A leucine on a surface loop is the landmark of this site on uracil-DNA glycosylase, the enzyme that removes uracil from DNA. Around it lie prolines, serines and several charged side chains.

The target: MKQVFPNDWQEILADELEKTYYHTLRQFIANEYSTQTIYPPMQDVMNAFYTTAYQDVKVIILGQDPYHGPNQAHGLSFSVKPGIPHPPSLRNMLQELQDDLGCPIPQDGTLTKWAEQGVMLLNTVLTVRAGQANSHKDQGWEQFTDAVIDKLAAREEPLIFVLWGKPAQRKKQLICKHATPHVILEAPHPSPLSAYRGFFGSKPYSKINQQLVEWDKRPIDWCLA

The starting design, a helical minibinder of 63 residues: RDKEVERLLKAAEKYFRENTSKMSKLEREMILGEFLKMVGGAVSQEEIEKNYPEVKEIVEKYL

Predicted complex (target, then binder):
């Protein structure tokens, strides 16, 4: 079996990496990188797994697919590389962070510090063609990331799943089939197209920290500046 | 048709109509990208092409 992950994700996902659909997906992605401009860079595709080991996950925030503009995506949902203007959803997430916890709005929109504290920032599709949102939808990424969610939800230790928008919220059935009393935080998506329907005021950051404290776990230091 | 996509179509049309004169090309591209992600998360590409011609119209108008 080819080593994909340098941490405990390798053993957790071992059976999934052996499945035919995953091999087909890998061939599709390899061809796409060789014939198209694909984001994120190949070395960053699995960055959510590199940055947050399976054992260390406390919180999962689901995204859709990567940003499709140059120099934006680096393998963490909603996060952008340093020096990149904040995309609209990220801008609203950082505004809610200020309203919720009083954190200053950071100049850089890089969310690596959250992921290093156990906030897994996972897109359901991990690659995209430049300029073409959803271009790698239905190629097998969703089956792979559903298996990841399933492995997390199968843990005996409860986790916090943050599900913004209806597509992410459909994962609730996958999470809830397990006996573990996970906490699910739902709100409209942070996009300007939906944020005013209840994303603003949802206070996800303080709610997560309150739950972690109730579980006798270290709260997340959400401030980025 | 899917109620989430109907809501997204109305929201996107309103947002662009009210804000396009204040948006850079980059910001319009990012909002269009978010719109397409949210629609594509709700329904398949085949259903978009078959039942949601408004998606193409919004993209063509603001891209």
């Amino acid at each position: 079996m080819k080593q994909v992950f340098p941490n405990d994700w390798q053993e957790i996902l071992a059976d999934e990496l052996e499945k035919t659909y995953y091999h087909t997906l890998r061939q599709f992605i390899a061809n796409e990188y060789s014939t198209q401009t694909i984001y994120p860079p190949m070395q960053d595709v699995m960055n959510a797994f590199y940055t947050t080991a399976y054992q260390d996950v406390k919180v999962i925030i689901l995204g859709q697919d990567p940003y499709h503009g140059p120099n934006q995506a680096h393998g963490l949902s909603f996060s952008v590389k340093p020096g990149i203007p904040h995309p609209p959803s990220l801008r609203n997430m950082l505004q809610e962070l200020q309203d919720d916890l009083g954190c200053p709005i950071p100049q850089d929109g890089t969310l690596t510090k959250w992921a290093e504290q156990g906030v897994m920032l996972l897109n359901t599709v991990l690659t995209v063609r430049a300029g073409q949102a959803n271009s790698h939808k239905d190629q097998g990424w969703e089956q792979f990331t559903d298996a990841v969610i399933d492995k997390l939800a199968a843990r005996e230790e409860p986790l916090i799943f943050v599900l913004w928008g209806k597509p992410a919220q459909r994962k609730k059935q996958l999470i809830c089939k397990h006996a573990t009393p996970h906490v699910i935080l739902e709100a409209p998506h942070p996009s300007p197209l939906s944020a005013y329907r209840g994303f603003f005021g949802s206070k996800p950051y303080s709610k997560i920290n309150q739950q972690l404290v109730e579980w006798d776990k270290r709260p997340i230091d959400w401030c980025l500046a | 048709r899917d109620k989430e996509v109907e809501r997204l179509l109305k929201a996107a049309e309103k947002y662009f109509r009210e804000n396009t004169s204040k948006m850079s090309k980059l910001e319009r591209e990012m909002i269009l990208g978010e719109f397409l992600k949210m629609v594509g998360g709700a329904v398949s590409q085949e259903e978009i092409e078959k039942n949601y011609p408004e998606v193409k119209e919004i993209v063509e108008k603001y891209l």

All structures and outcomes here are computed predictions, and none has been tested experimentally. Each mutant is made from and compared with the baseline, the best design so far. Replacements are always in the binder.

## Mutant 1: E34L/F35M/G40Y

In binder helix 2, Glu34 hydrogen-bonds to target Ser89 and Ser191, Phe35 rests against target Leu193, and the Gly40 backbone bonds to target Lys137. Binding-wise, E34L/F35M/G40Y is predicted to be severely impaired, and no reliable pose emerges. Leucine cannot make the glutamate's hydrogen bonds, although any of the replacements could be responsible.

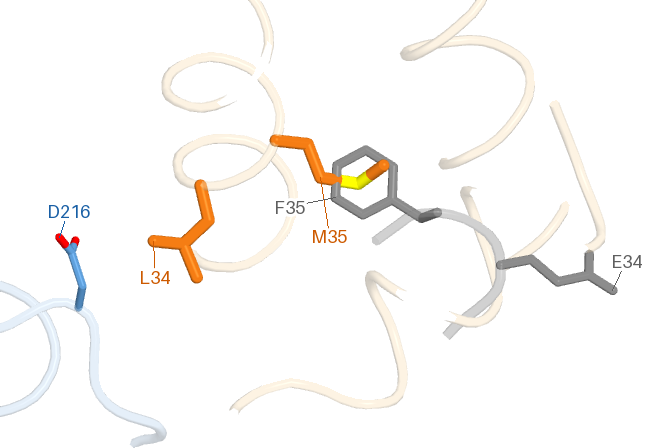
E34L and F35M near target Asp216, with the old binder overlaid on the new pose, old side chains gray, new ones orange and target residues blue. Each close-up shows one of several predicted models, with close polar atoms joined by dashes; only those that persist from model to model count as bonds in the text.

## Mutant 2: M30E

Met30, in helix 2, lies against target Pro87 and Pro88. Taken alone, M30E is expected to bind less tightly than the baseline. Glutamate gains a hydrogen bond to target Gln72 but loses Pro87. The proline rings probably prefer a nonpolar neighbour.

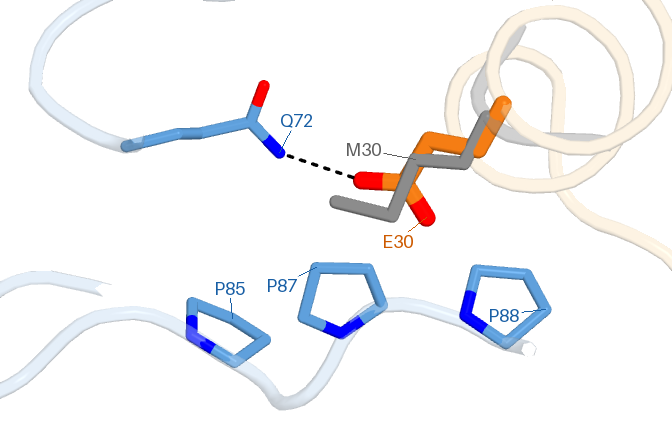
M30E with target Gln72, Pro87 and Pro88.

## Mutant 3: A11D

Ala11, in helix 1, touches target Leu193. Grafting A11D onto the baseline loosens its predicted grip. Aspartate trades that contact for a salt bridge with target Arg197, which apparently does not repay placing a charge beside the leucine.

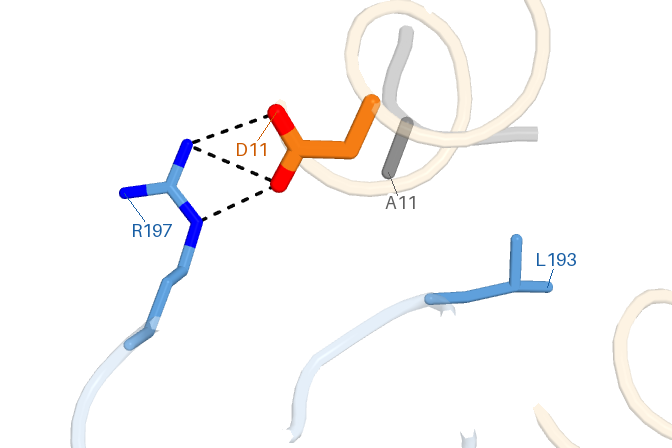
A11D with target Leu193 and Arg197.

## Mutant 4: E34I

Besides bonding to the two serines, binder Glu34 leans on target Pro88. Upon E34I, the complex is predicted to form far less readily, with no dependable pose. This single replacement suggests that the glutamate's hydrogen bonds anchor helix 2.

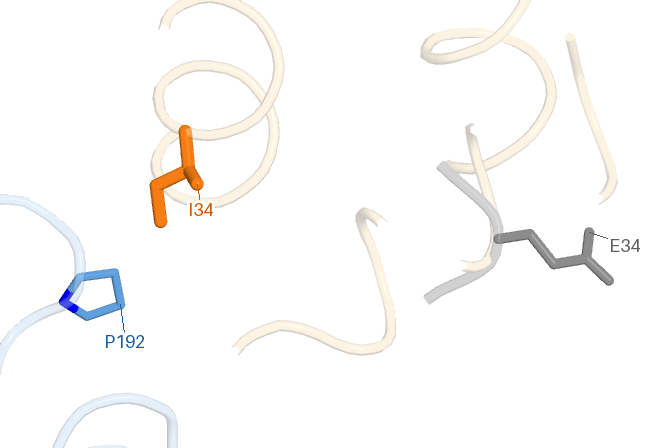
E34I near target Pro192, with the old binder overlaid on the new pose.

## Mutant 5: V43D

Val43, in the loop after helix 2, only grazes target Lys137. Predicted binding of V43D is greatly impaired. Aspartate finds no lasting partner, the binder shifts, and its Glu34 leaves target Pro88. The local contacts do not explain so large a loss.

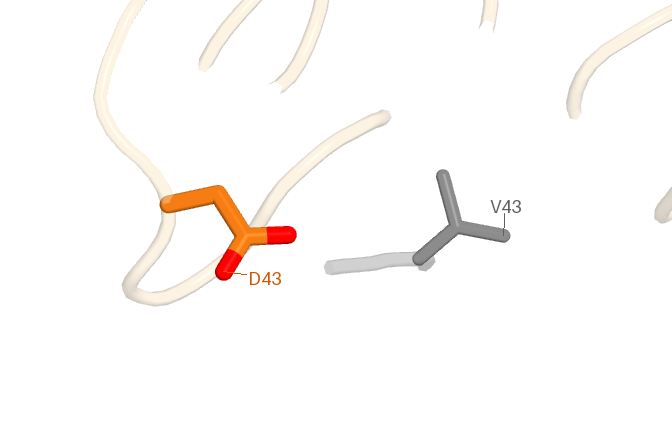
V43D with the old binder overlaid on the new pose and no target residue near enough to draw.

## Mutant 6: K37M

Lys37, in helix 2, touches target Gln64, forms a salt bridge with Asp65 and bonds to the backbones of Asp65 and Pro66. On its own, K37M is expected to bind more tightly, and it becomes the baseline. Methionine stays against Gln64, while its backbone bonds to target Gln64 and Asn134. In this setting, the lysine's polar contacts may not cover the cost of stripping water from its charge.

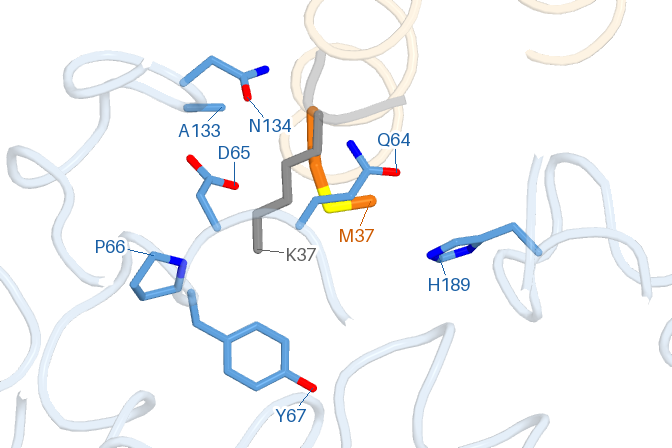
K37M with target Gln64, Asp65, Pro66 and Asn134.

## Mutant 7: M30E/M37Y/G40F

Binder Met30 touches target Pro87 and Pro88, Met37 meets target Gln64, and Gly40 bonds to target Lys137. Grafting on M30E/M37Y/G40F greatly loosens the modelled grip. In a shifted pose, Glu30 bonds to target Gln72, Tyr37 touches target Gln64 and Pro167, and Phe40 has no stable partner. M30E, already unfavourable alone, plausibly contributes.

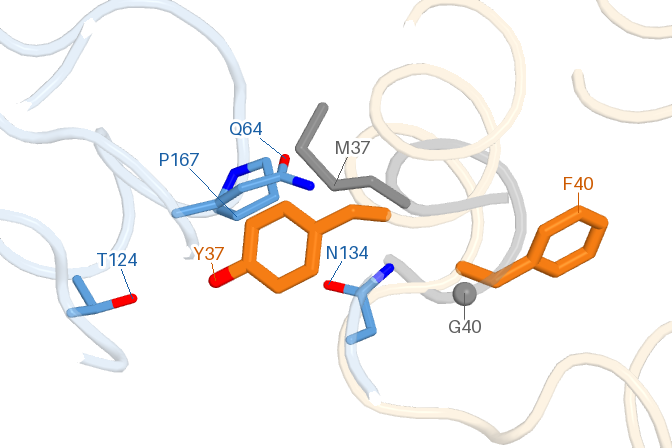
M37Y and G40F with target Gln64, Asn134 and Pro167, the old binder overlaid on the new pose.

## Mutant 8: A11L/M38Q/A42T

Ala11 contacts target Leu193. In helix 2, Met38 lies against target His189 and Ser191, and Ala42 brushes target Pro167 and Arg170. Upon A11L/M38Q/A42T, the complex is expected to form much less readily. Leu11 meets target Arg197 instead of Leu193, Gln38 keeps only His189, and Thr42 remains marginal. Binder Glu34 also loses its bond to Ser191, so the damage may be partly indirect.

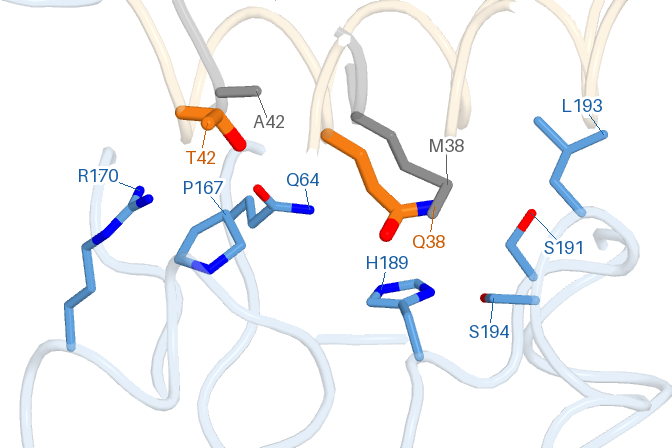
M38Q and A42T with target Pro167, Arg170, His189 and Ser191.

## Mutant 9: E34S/A42T/V43N

Binder Glu34 bridges the target serines, while Ala42 and Val43 hardly reach the target. In predicted binding, E34S/A42T/V43N is severely impaired. Ser34 bonds only to target Ser191, the Thr42 backbone bonds to target Lys137, and Asn43 stays peripheral. Serine is probably too short to span both serines, though its effect is not isolated.

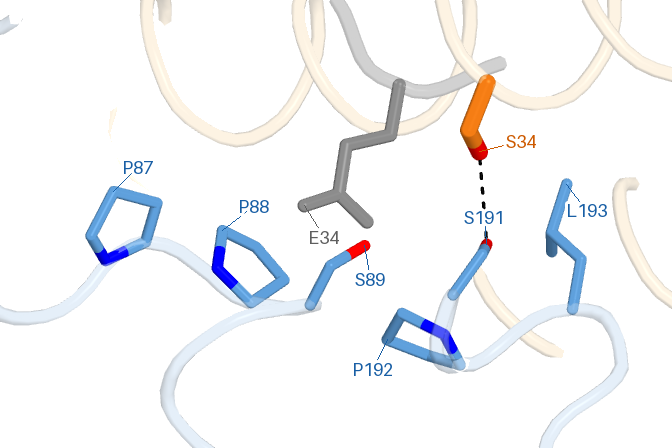
E34S with target Pro88, Ser89 and Ser191.

## Mutant 10: M37Y

Met37 sits against target Gln64, with backbone bonds to Gln64 and Asn134. Taken alone, M37Y may well bind slightly more tightly, according to the prediction, and it is carried forward. The pose shifts, and tyrosine touches target Gln64, Pro167 and His189. Its broad ring may just outweigh the contacts that binder Glu34 loses around target Ser89.

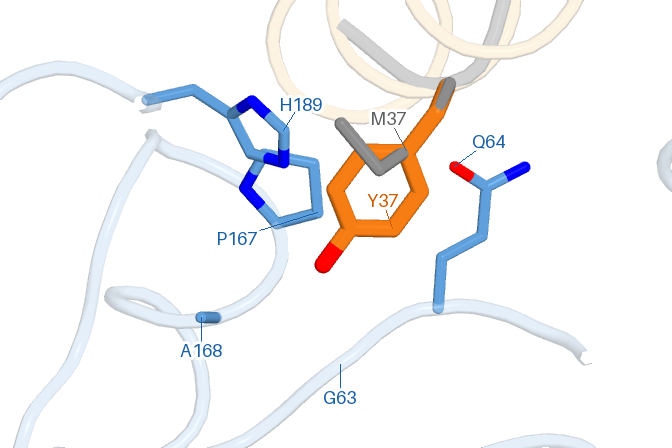
M37Y with target Gln64, Pro167 and His189, the old binder overlaid on the new pose.

## Mutant 11: L9I/E13R/Y37K

Leu9 and Glu13, in helix 1, make no lasting target contact, while Tyr37 has the partners just described. Adding L9I/E13R/Y37K to the baseline loosens its predicted grip. Lysine regains the salt bridge with target Asp65 but gives up Pro167 and His189. Losing the ring may matter, although Ile9 and Arg13, still off the interface, could act indirectly.

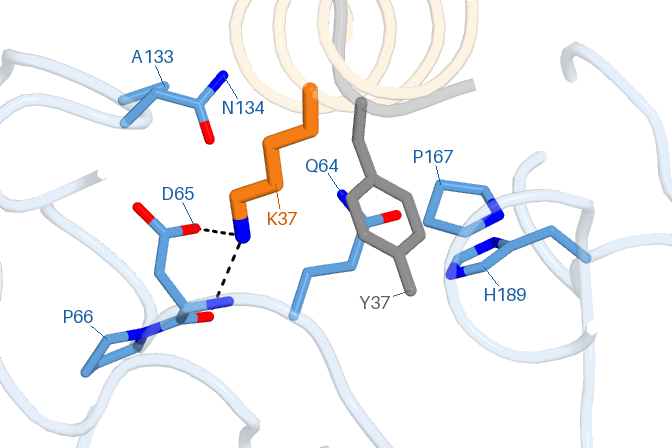
Y37K with target Gln64, Asp65, Pro167 and His189.

## Mutant 12: I31M/M38L/A42F

Along helix 2, Ile31 touches target Pro88, Pro192 and Leu193, Met38 touches target His189 and Leu193, and Ala42 skims target Lys166 and Arg170. Upon I31M/M38L/A42F, the complex is predicted to form slightly more readily, giving a new baseline. The pose shifts, with Met31 keeping the same partners, Leu38 adding target Ser191, and Phe42 lying against target Lys166 and Pro167. Fuller nonpolar packing is a likely reason, but no single replacement can be credited.

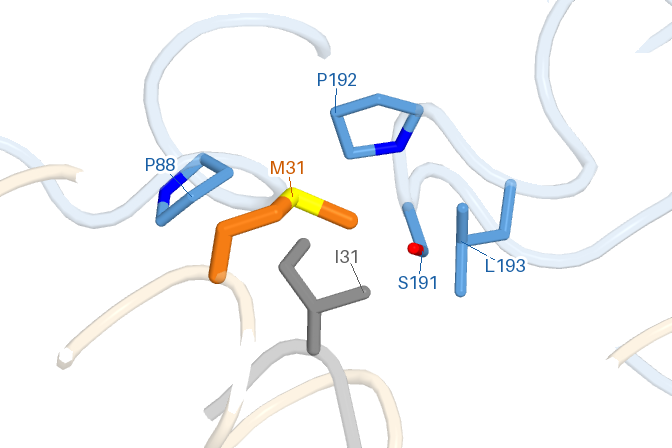
I31M with target Pro88, Pro192 and Leu193.

## Mutant 13: R7E/M30E/G40L

Arg7, in helix 1, bonds to the backbone of target Leu193 and lies against the like-charged target Arg197. Met30 covers target Pro87 and Pro88, and Gly40 bonds to target Lys137. Binding-wise, R7E/M30E/G40L is modelled as greatly impaired. The binder moves, and Glu7 and Leu40 touch Arg197 and Lys137 respectively, without the old backbone bonds. Glu30 exchanges the prolines for target Gln72. These losses seem to outweigh any relief of charge repulsion.

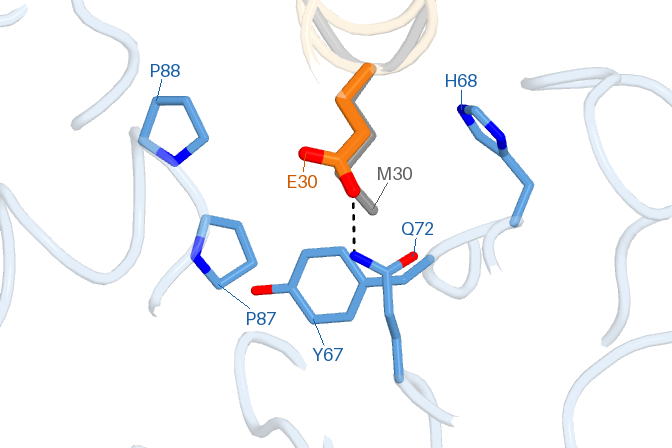
M30E with target Gln72, Pro87 and Pro88, the old binder overlaid on the new pose.

## Mutant 14: R7Y/G41V/F42L

Arg7 meets target Leu193 and Arg197. Late in helix 2, the Gly41 backbone bonds to target Arg170, and Phe42 covers target Lys166 and Pro167. Taken as a whole, R7Y/G41V/F42L is expected to bind less tightly. Tyr7 keeps the arginine's partners, Val41 swaps Arg170 for target Gln64, Lys137 and Pro167, and Leu42 retains only Pro167. The end of the helix may fit less well.

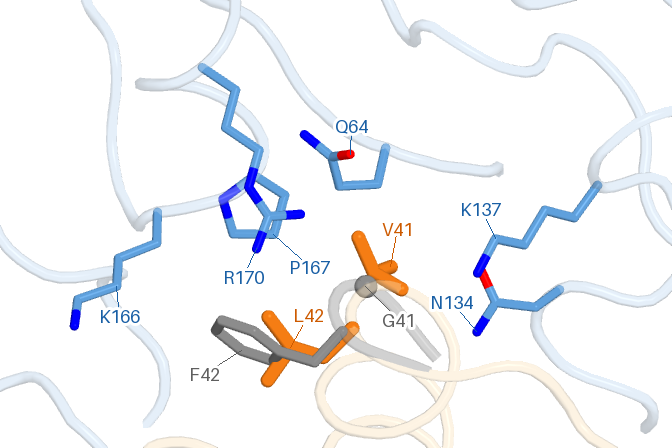
G41V and F42L with target Gln64, Lys137, Lys166, Pro167 and Arg170.

## Mutant 15: L8D/M31H/F42E

Leu8, in helix 1, and Met31 both touch target Leu193, while Phe42 rests on target Lys166 and Pro167. Grafting on L8D/M31H/F42E sharply loosens the predicted grip. In a shifted pose, Asp8 and Glu42 form salt bridges with target Arg197 and Lys171 respectively, but neither Asp8 nor His31 touches Leu193. Ion pairs again appear to be poor substitutes for nonpolar contact.

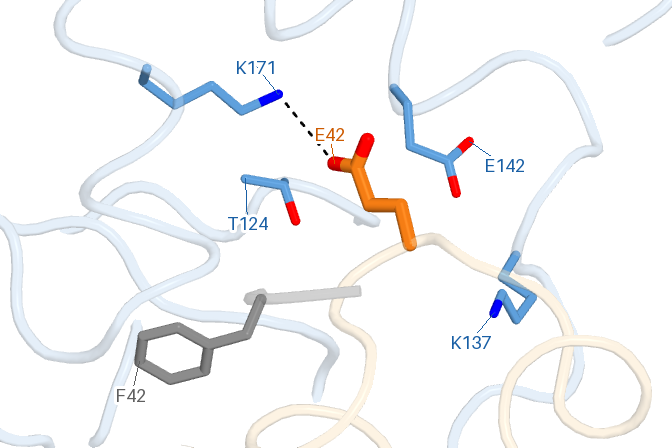
F42E with target Lys137, Glu142 and Lys171, the old binder overlaid on the new pose.

## Mutant 16: E6D/F16L/Y37K

Glu6 and Phe16, in helix 1, have no consistent target partner, and Tyr37 now lies against target Gln64, Asp65 and His189. Upon E6D/F16L/Y37K, the complex is predicted to form slightly more readily, and the replacements are kept. Lysine restores the Asp65 salt bridge, while Asp6 and Leu16 stay off the interface. The contacts do not explain the contrast with mutant 11, which has a different baseline and different accompanying replacements.

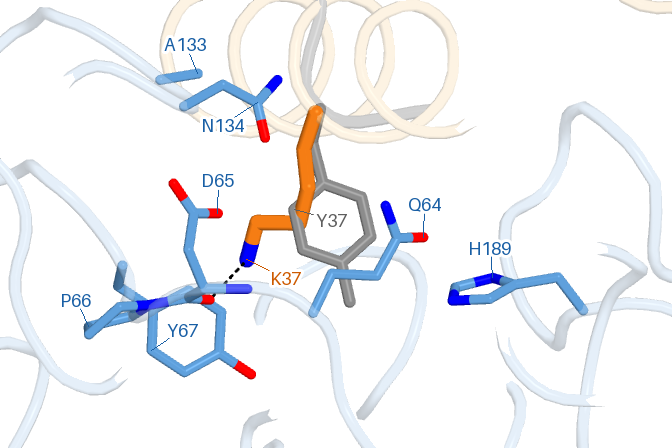
Y37K with target Gln64, Asp65, Asn134 and His189.

## What the target wants

Mutant 16 is the best design overall, predicted to bind far better than the start. It carries E6D/F16L/I31M/M38L/A42F, with position 37 back at lysine.

Its sequence: RDKEVDRLLKAAEKYLRENTSKMSKLEREMMLGEFLKLVGGFVSQEEIEKNYPEVKEIVEKYL

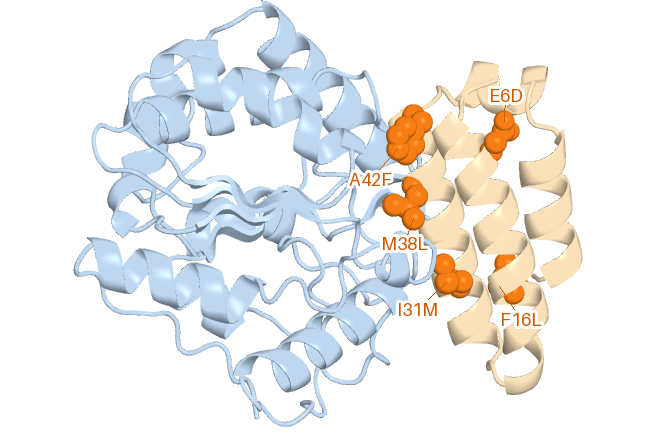
The final complex, with the target pale blue, the binder pale orange and side chains that differ from the start as orange spheres.

The predictions favour glutamate at binder position 34, hydrogen-bonded to target Ser89. They favour nonpolar side chains at 8, 11, 31, 35 and 38 around target Leu193, and methionine at 30 against target Pro87. Phenylalanine at 42 seems to suit target Lys166 and Pro167, though it is tested only alongside other replacements. Position 37 accepts a long or aromatic side chain against target Gln64, with the choice among lysine, methionine and tyrosine apparently depending on context.

The predictions also favour keeping binder Val43 and, less certainly, Gly40 and Gly41, whose backbones bond to the target. Above all, they argue against replacing Glu34 or trading nonpolar contact with the target's leucine and prolines for a charged side chain, even one that gains a salt bridge.